The starting design was a 71-residue helical minibinder directed at a bacterial phosphoglycolate phosphatase, and it could not be placed on that target in any reliable orientation. All structures and binding outcomes described here were computed, and none was measured in the laboratory.

Target sequence: MDEFTFGKIKAVIFDFDGTLAVLNIDFNAMREEVLELIRGFGVEERSITQRYLLEMIDQVYPIVRKKSPARASEFYRRAHQILQRFELEAARRGRLIPGVKRTLRSLRQRGMKVGIITRNCEEAVRKVFPAVDRFCDVFISRDGVRRVKPHPDHLSSAMKALDVSGEEAVMVGDHPIDIQAGKKVGMKTIGVLTGRTKREEFEGAGADYVLREASEIFELLEQPRQWDDENIGDVEI

Starting binder sequence: GLTVDEAFGLAVQYPGSDEATIRKLADQVLAQAKSADEGIRILKEVRDLLGPSTSNGKHATAVIREIERRQ

A model of the two together, with the target as the first chain:
Amino acid sequence: MDEFTFGKIKAVIFDFDGTLAVLNIDFNAMREEVLELIRGFGVEERSITQRYLLEMIDQVYPIVRKKSPARASEFYRRAHQILQRFELEAARRGRLIPGVKRTLRSLRQRGMKVGIITRNCEEAVRKVFPAVDRFCDVFISRDGVRRVKPHPDHLSSAMKALDVSGEEAVMVGDHPIDIQAGKKVGMKTIGVLTGRTKREEFEGAGADYVLREASEIFELLEQPRQWDDENIGDVEI
Amino acid sequence: GLTVDEAFGLAVQYPGSDEATIRKLADQVLAQAKSADEGIRILKEVRDLLGPSTSNGKHATAVIREIERRQ
């Protein structure tokens, strides 16, 4: 039986929303407000190919700018104000998932480097997790990188700060974006079921492992589980 | 002359944060502004409009620092 091994893994990098914390951002309402804003700036929804809001805003900005740089600046500011409002409102009610602090601390006590990256703004994360810097070796919010995950810049910035290669790190997250991001930089990838993503979606995205929650990673790092009788223990007389 | 909305576009649309990109953006600001002082003033307004703590606001700050370093 091949042993599941993190033998060369020196770092674990976590997403925040749905992985370490529950914020319950109302993404549908946020999306509808952004789309309404886009329509109010004369851009038809059918001309938009990006599905995620940050990338959608970046796609629409130059379209508006062709007509009026001043209108484009207004669009950009108002679109980001919508995102921040929803993110900060959710952060007011946001909470760490039980056991997260212990998990992060235990990983670091074992000599593992811990990273946290997120598409959320820094202010929202710090409202939910004020002590975040004490529990990780690097924290990179949306505000700390030019291009957020799944763009490789995000994880590459974390890898540089942690001084690890992709094969020495694992990416843990609750969304297919996290699997895509990790694969782009050569990391092993772990999906967690504490967000909206189902096991089948993680398997379809090619996740190396799927866990119920982030705290279960500690069990994987210590010992692989045995599910058959192949390694029957020795009997001594 | 360089307008606030033109400088806003420079801060928002350039994807890199590396030194070469910051230098190119500084060159573009200096080429369009009436002076380095005007370019810096406009970029500070852009930074404040974007939010100094955001990625784009930090980008504007980096361009300001590059221009200041050249002076």

The first trial introduced Ser55→His in helix 4 of the binder. When it was applied, contact with the target was predicted to weaken. A small hydroxyl side chain had given way to an imidazole ring, but neither version had a dependable pose from which to explain the decline. The starting design was retained.

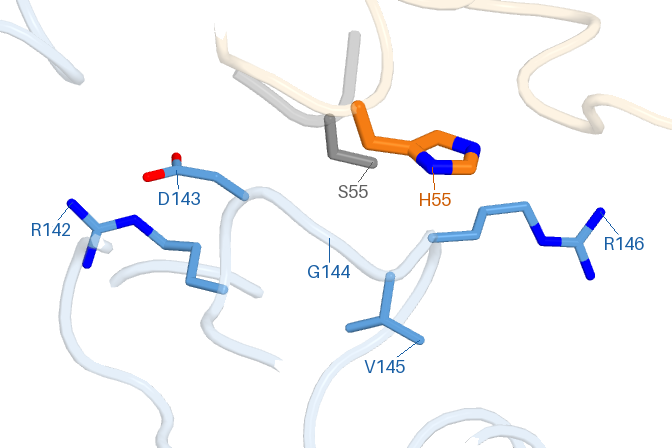
Binder mutation Ser55→His beside target residues Arg142 to Arg146, with the old side chain in gray, the new one in orange and the target's residues in blue. Throughout, dashed lines are the polar contacts of just the one model drawn; the description keeps to bonds found in a majority of the models.

Predicted binding with Pro15→Tyr, in the binder loop after helix 1, worsened relative to the start. Replacing proline frees the backbone, and tyrosine adds an aromatic ring, but the binder's placement stayed uncertain and neither effect could be tied to the result. Pro15 was kept.

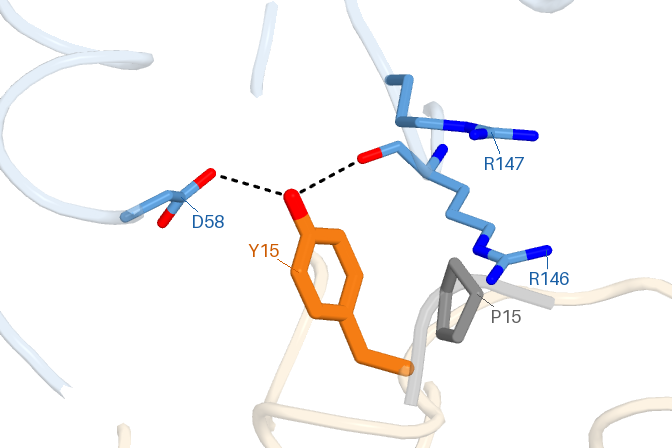
Binder mutation Pro15→Tyr with target residues Asp58, Arg146 and Arg147.

Against the target, Lys58→Arg in binder helix 4 made for a worse predicted binder than the start and was set aside. It preserved the positive charge while exchanging an amine for a broader guanidinium group. There were no trustworthy contacts to account for the difference.

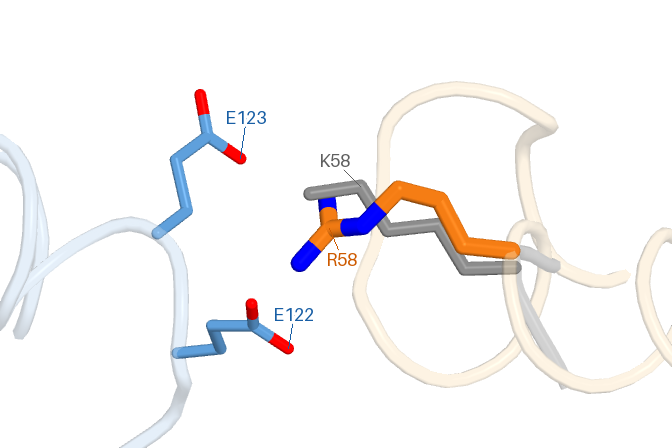
Binder mutation Lys58→Arg with target Glu122 and Glu123, the old binder overlaid on the new pose.

In the model, the Phe8→Asn variant seemed to bind less strongly than the starting design. The mutation replaced a large hydrophobic ring on binder helix 1 with a small polar amide. With both poses unresolved, the cause remained open, and Phe8 stayed.

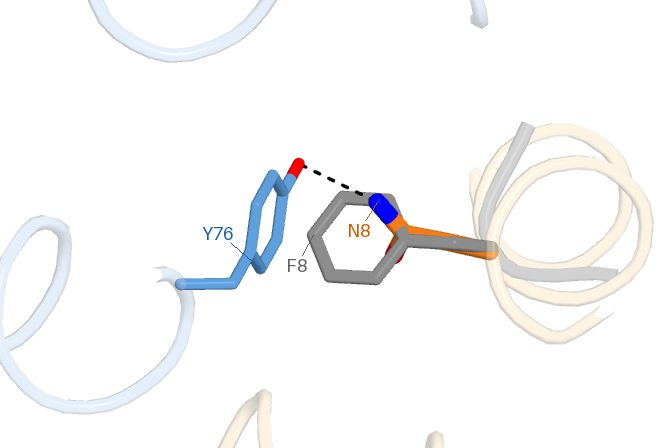
Binder mutation Phe8→Asn with target Tyr76, the old binder overlaid on the new pose.

When Leu50→Tyr was applied in binder helix 3, contact with the target was expected to weaken. The bulkier, more polar side chain left the binder without a settled position, so no particular interaction could be blamed. The mutation was dropped.

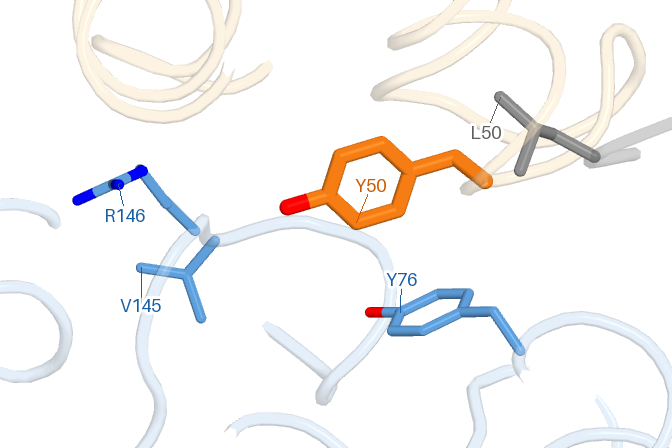
Binder mutation Leu50→Tyr with target residues Tyr76, Val145 and Arg146.

Computed binding with Ser17→Tyr, in the loop after binder helix 1, worsened. The ring offered more surface than serine, yet no well-defined interface emerged to interpret. The starting sequence remained the best design so far.

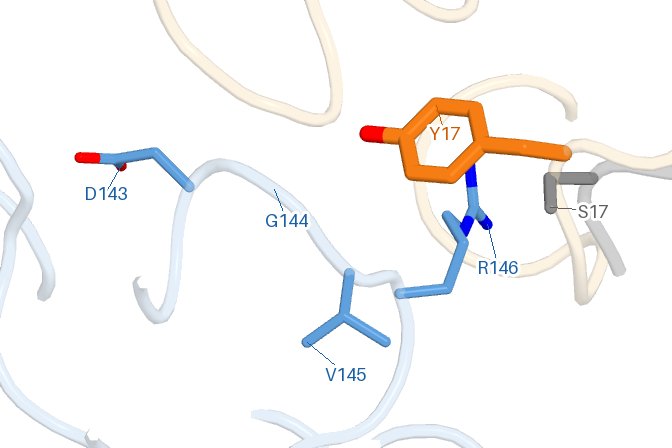
Binder mutation Ser17→Tyr beside target residues Asp143 to Arg146.

Tyr14→Ala, in the same loop, made for a better predicted binder than the start. The design now took up a defined pose, in which the backbone of binder Ala14 formed a hydrogen bond with target Arg146. Because that bond used the main chain, the benefit may have come from removing a ring that hindered the loop's approach to the arginine. The mutation was carried forward.

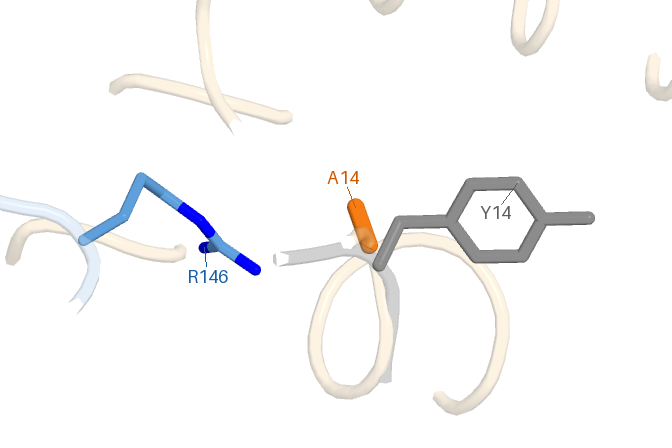
Binder mutation Tyr14→Ala with target Arg146.

The Leu49→Phe variant, altered in binder helix 3, was predicted to bind far less strongly than the best design so far, which now carried Ala14. Leu49 had rested against target Arg77, whose long side chain offers nonpolar surface below its charged tip. With phenylalanine the defined pose was lost, suggesting that a rigid ring fitted this spot poorly. Leu49 was retained.

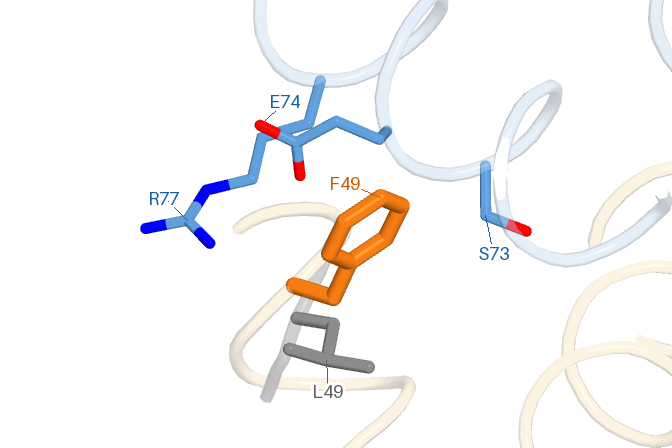
Binder mutation Leu49→Phe with target residues Ser73, Glu74 and Arg77.

When Leu50→Lys was applied to the binder, modelled contact with the target weakened sharply. Leu50 had lain against the ring of target Tyr76, whereas the lysine variant could not be placed reliably. A flexible, charged side chain was probably a poor substitute at this hydrophobic contact, and it was not kept.

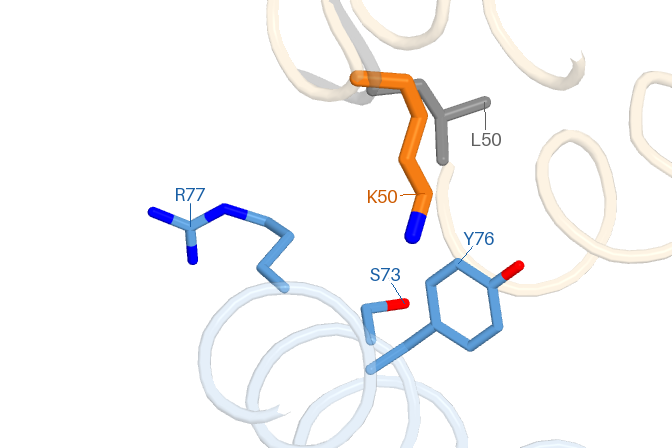
Binder mutation Leu50→Lys with target Ser73, Tyr76 and Arg77, the variant overlaid on the earlier design's pose.

Predicted binding with Leu50→Phe worsened greatly. The binder's packing against target Tyr76 again gave way to an uncertain pose. Since phenylalanine is also nonpolar, hydrophobicity alone appeared insufficient, and leucine's size and branched shape probably mattered, consistent with the earlier tyrosine result. The Tyr14→Ala variant remained the best design so far.

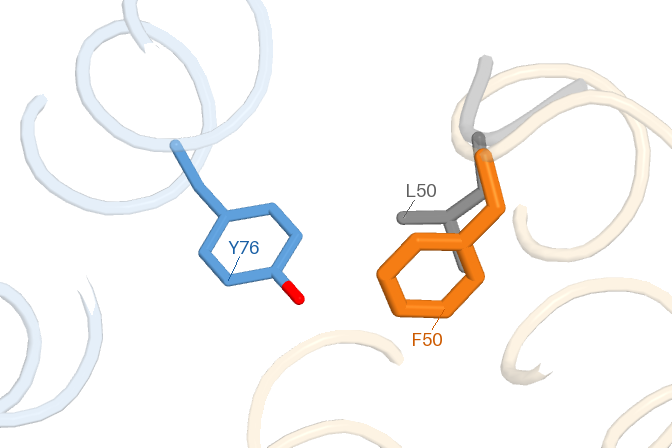
Binder mutation Leu50→Phe with target Tyr76.

Against the target, Ser55→Phe in helix 4 made for a better predicted binder. Ser55 had touched target Asp143, shared a main-chain hydrogen bond with it, and formed another hydrogen bond to the backbone of target Val145. Phe55 kept the Asp143 bond and gave up the one to Val145, but spread across the target from Asp143 through Gly144 and Val145 to Arg146. Elsewhere, binder Lys58 gained a salt bridge with target Glu122, while binder Phe8 and Ser17 lost contact with target Arg77 and Arg146, respectively. The broader packing plausibly outweighed these losses. Histidine had not helped here, perhaps because its ring is smaller and more polar, although it was tested before Ala14 was present. Phe55 was carried forward alongside Ala14.

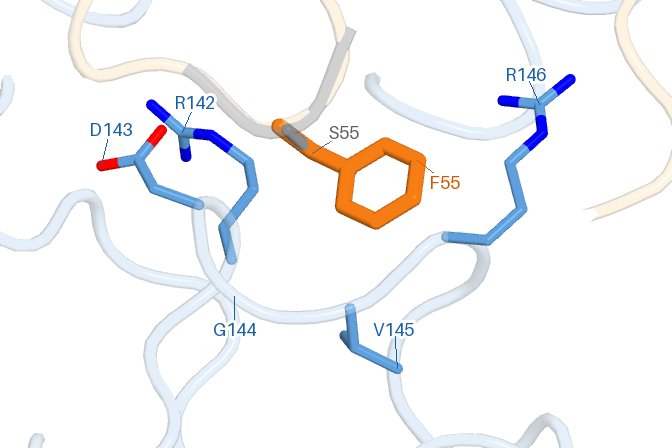
Binder mutation Ser55→Phe beside target residues Arg142 to Arg146.

In the model, the His59→Leu variant seemed to bind far more strongly than the best design so far. His59, in binder helix 4, had made no consistent contact with the target, and Leu59 only grazed target Arg146, so the contacts did not explain a gain of this size. Leucine favors helices more than histidine does and might have steadied the segment bearing binder Phe55 and Asn56. The mutation joined Ala14 and Phe55.

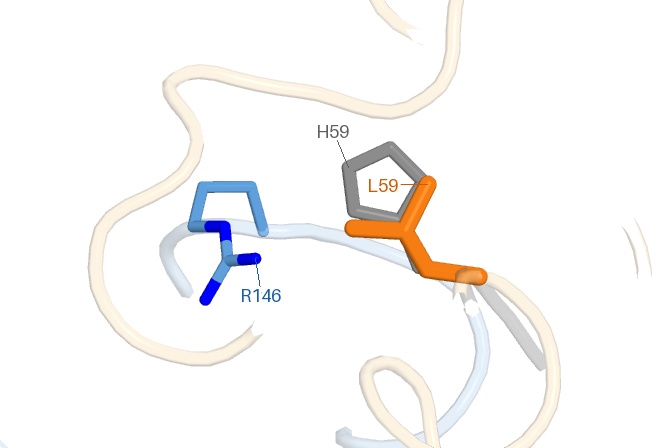
Binder mutation His59→Leu with target Arg146.

When Asn56→Trp was applied in binder helix 4, contact with the target was predicted to weaken. Asn56 had formed hydrogen bonds with target Tyr76 and Arg146, whereas tryptophan merely leaned on Arg146. The backbone bonds from binder Ala11 and Val12 to that arginine also disappeared, as did the packing of binder Leu50 against Tyr76. Binder Glu6 gained a backbone hydrogen bond to target Arg65 and a contact with target Pro69, apparently too little to compensate. The large indole probably disrupted a polar network that the compact amide had supported, and Asn56 was kept.

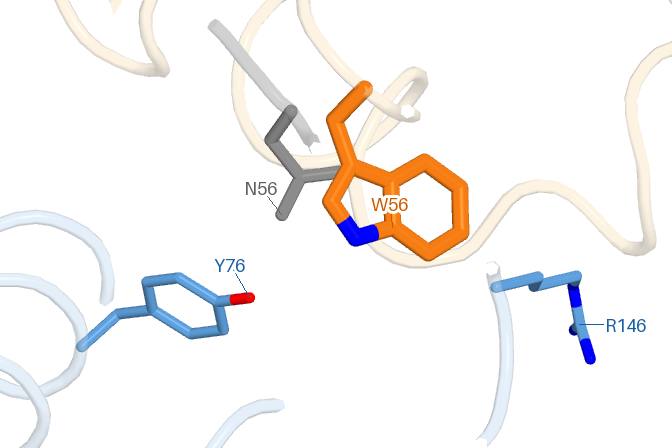
Binder mutation Asn56→Trp with target Tyr76 and Arg146.

Computed binding with Leu50→Asp worsened. The short, charged aspartate only brushed target Tyr76, where leucine had packed against it. Binder Gln13 also lost its contact with target Tyr61, although binder Leu49 gained one with target Ser73. Reduced nonpolar cover of Tyr76 was a likely cause, and the mutation was discarded. The decline was smaller than with lysine or phenylalanine, but those had been tested without Phe55 and Leu59, so the substitutions were not directly comparable.

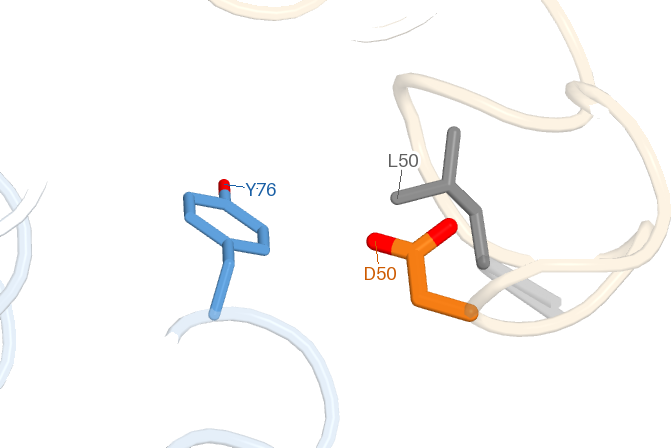
Binder mutation Leu50→Asp with target Tyr76.

Gly9→Leu in helix 1 made for a far worse predicted binder and was not adopted. Glycine and leucine both made only marginal contact with target Tyr61 and Arg65, so the added bulk brought no useful packing. Nearby, binder Asp5 lost its contacts with target Pro69 and Ala70 and its hydrogen bond to target Ser73, forming a salt bridge with target Arg65 instead, while binder Leu49 picked up contact with Ser73. This pattern suggested that the larger side chain had shifted the seating of helix 1.

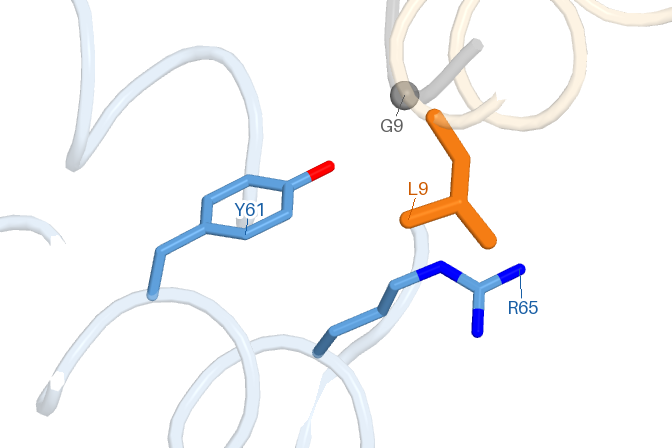
Binder mutation Gly9→Leu with target Tyr61 and Arg65.

The best design overall combined Tyr14→Ala, Ser55→Phe and His59→Leu. It was predicted to bind far better than the start, and its interface was modelled with confidence.

Final binder sequence: GLTVDEAFGLAVQAPGSDEATIRKLADQVLAQAKSADEGIRILKEVRDLLGPSTFNGKLATAVIREIERRQ

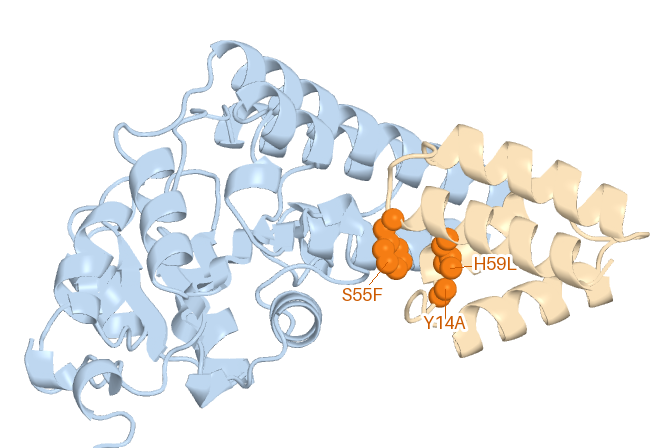
The whole final complex, with the target in pale blue, the binder in pale orange and the side chains that differ from the start as orange spheres.

Taken together, the predictions favored a binder that engaged two neighboring parts of the target. On the target's helical face, they favored nonpolar side chains of fitting size: binder Phe8 and Val12 against target Tyr61 and Tyr76, binder Leu49 against target Arg77, and binder Leu50 against Tyr76. Binder Gln13 added packing on Tyr61, and the short polar side chain of binder Asp5 sat by target Pro69 and Ala70 with a hydrogen bond to Ser73.

Around target Arg146, they favored hydrogen bonds from the binder backbone at Ala11, Val12 and Ala14, with a small side chain at position 14. A compact amide at binder position 56 linked target Arg146 to Tyr76, and a nonpolar ring at binder position 55 covered target Asp143, Val145 and Arg146 while its backbone bonded to Asp143. Leucine was strongly preferred to histidine at binder position 59, despite little direct contact.

The predictions disfavored aromatic rings in place of binder Leu49 or Leu50, either charge at position 50, and added bulk at Gly9 or Asn56. Phe8→Asn, Pro15→Tyr, Ser17→Tyr, Ser55→His and Lys58→Arg were also disfavored, although they were tested only in a design that lacked a reliable pose.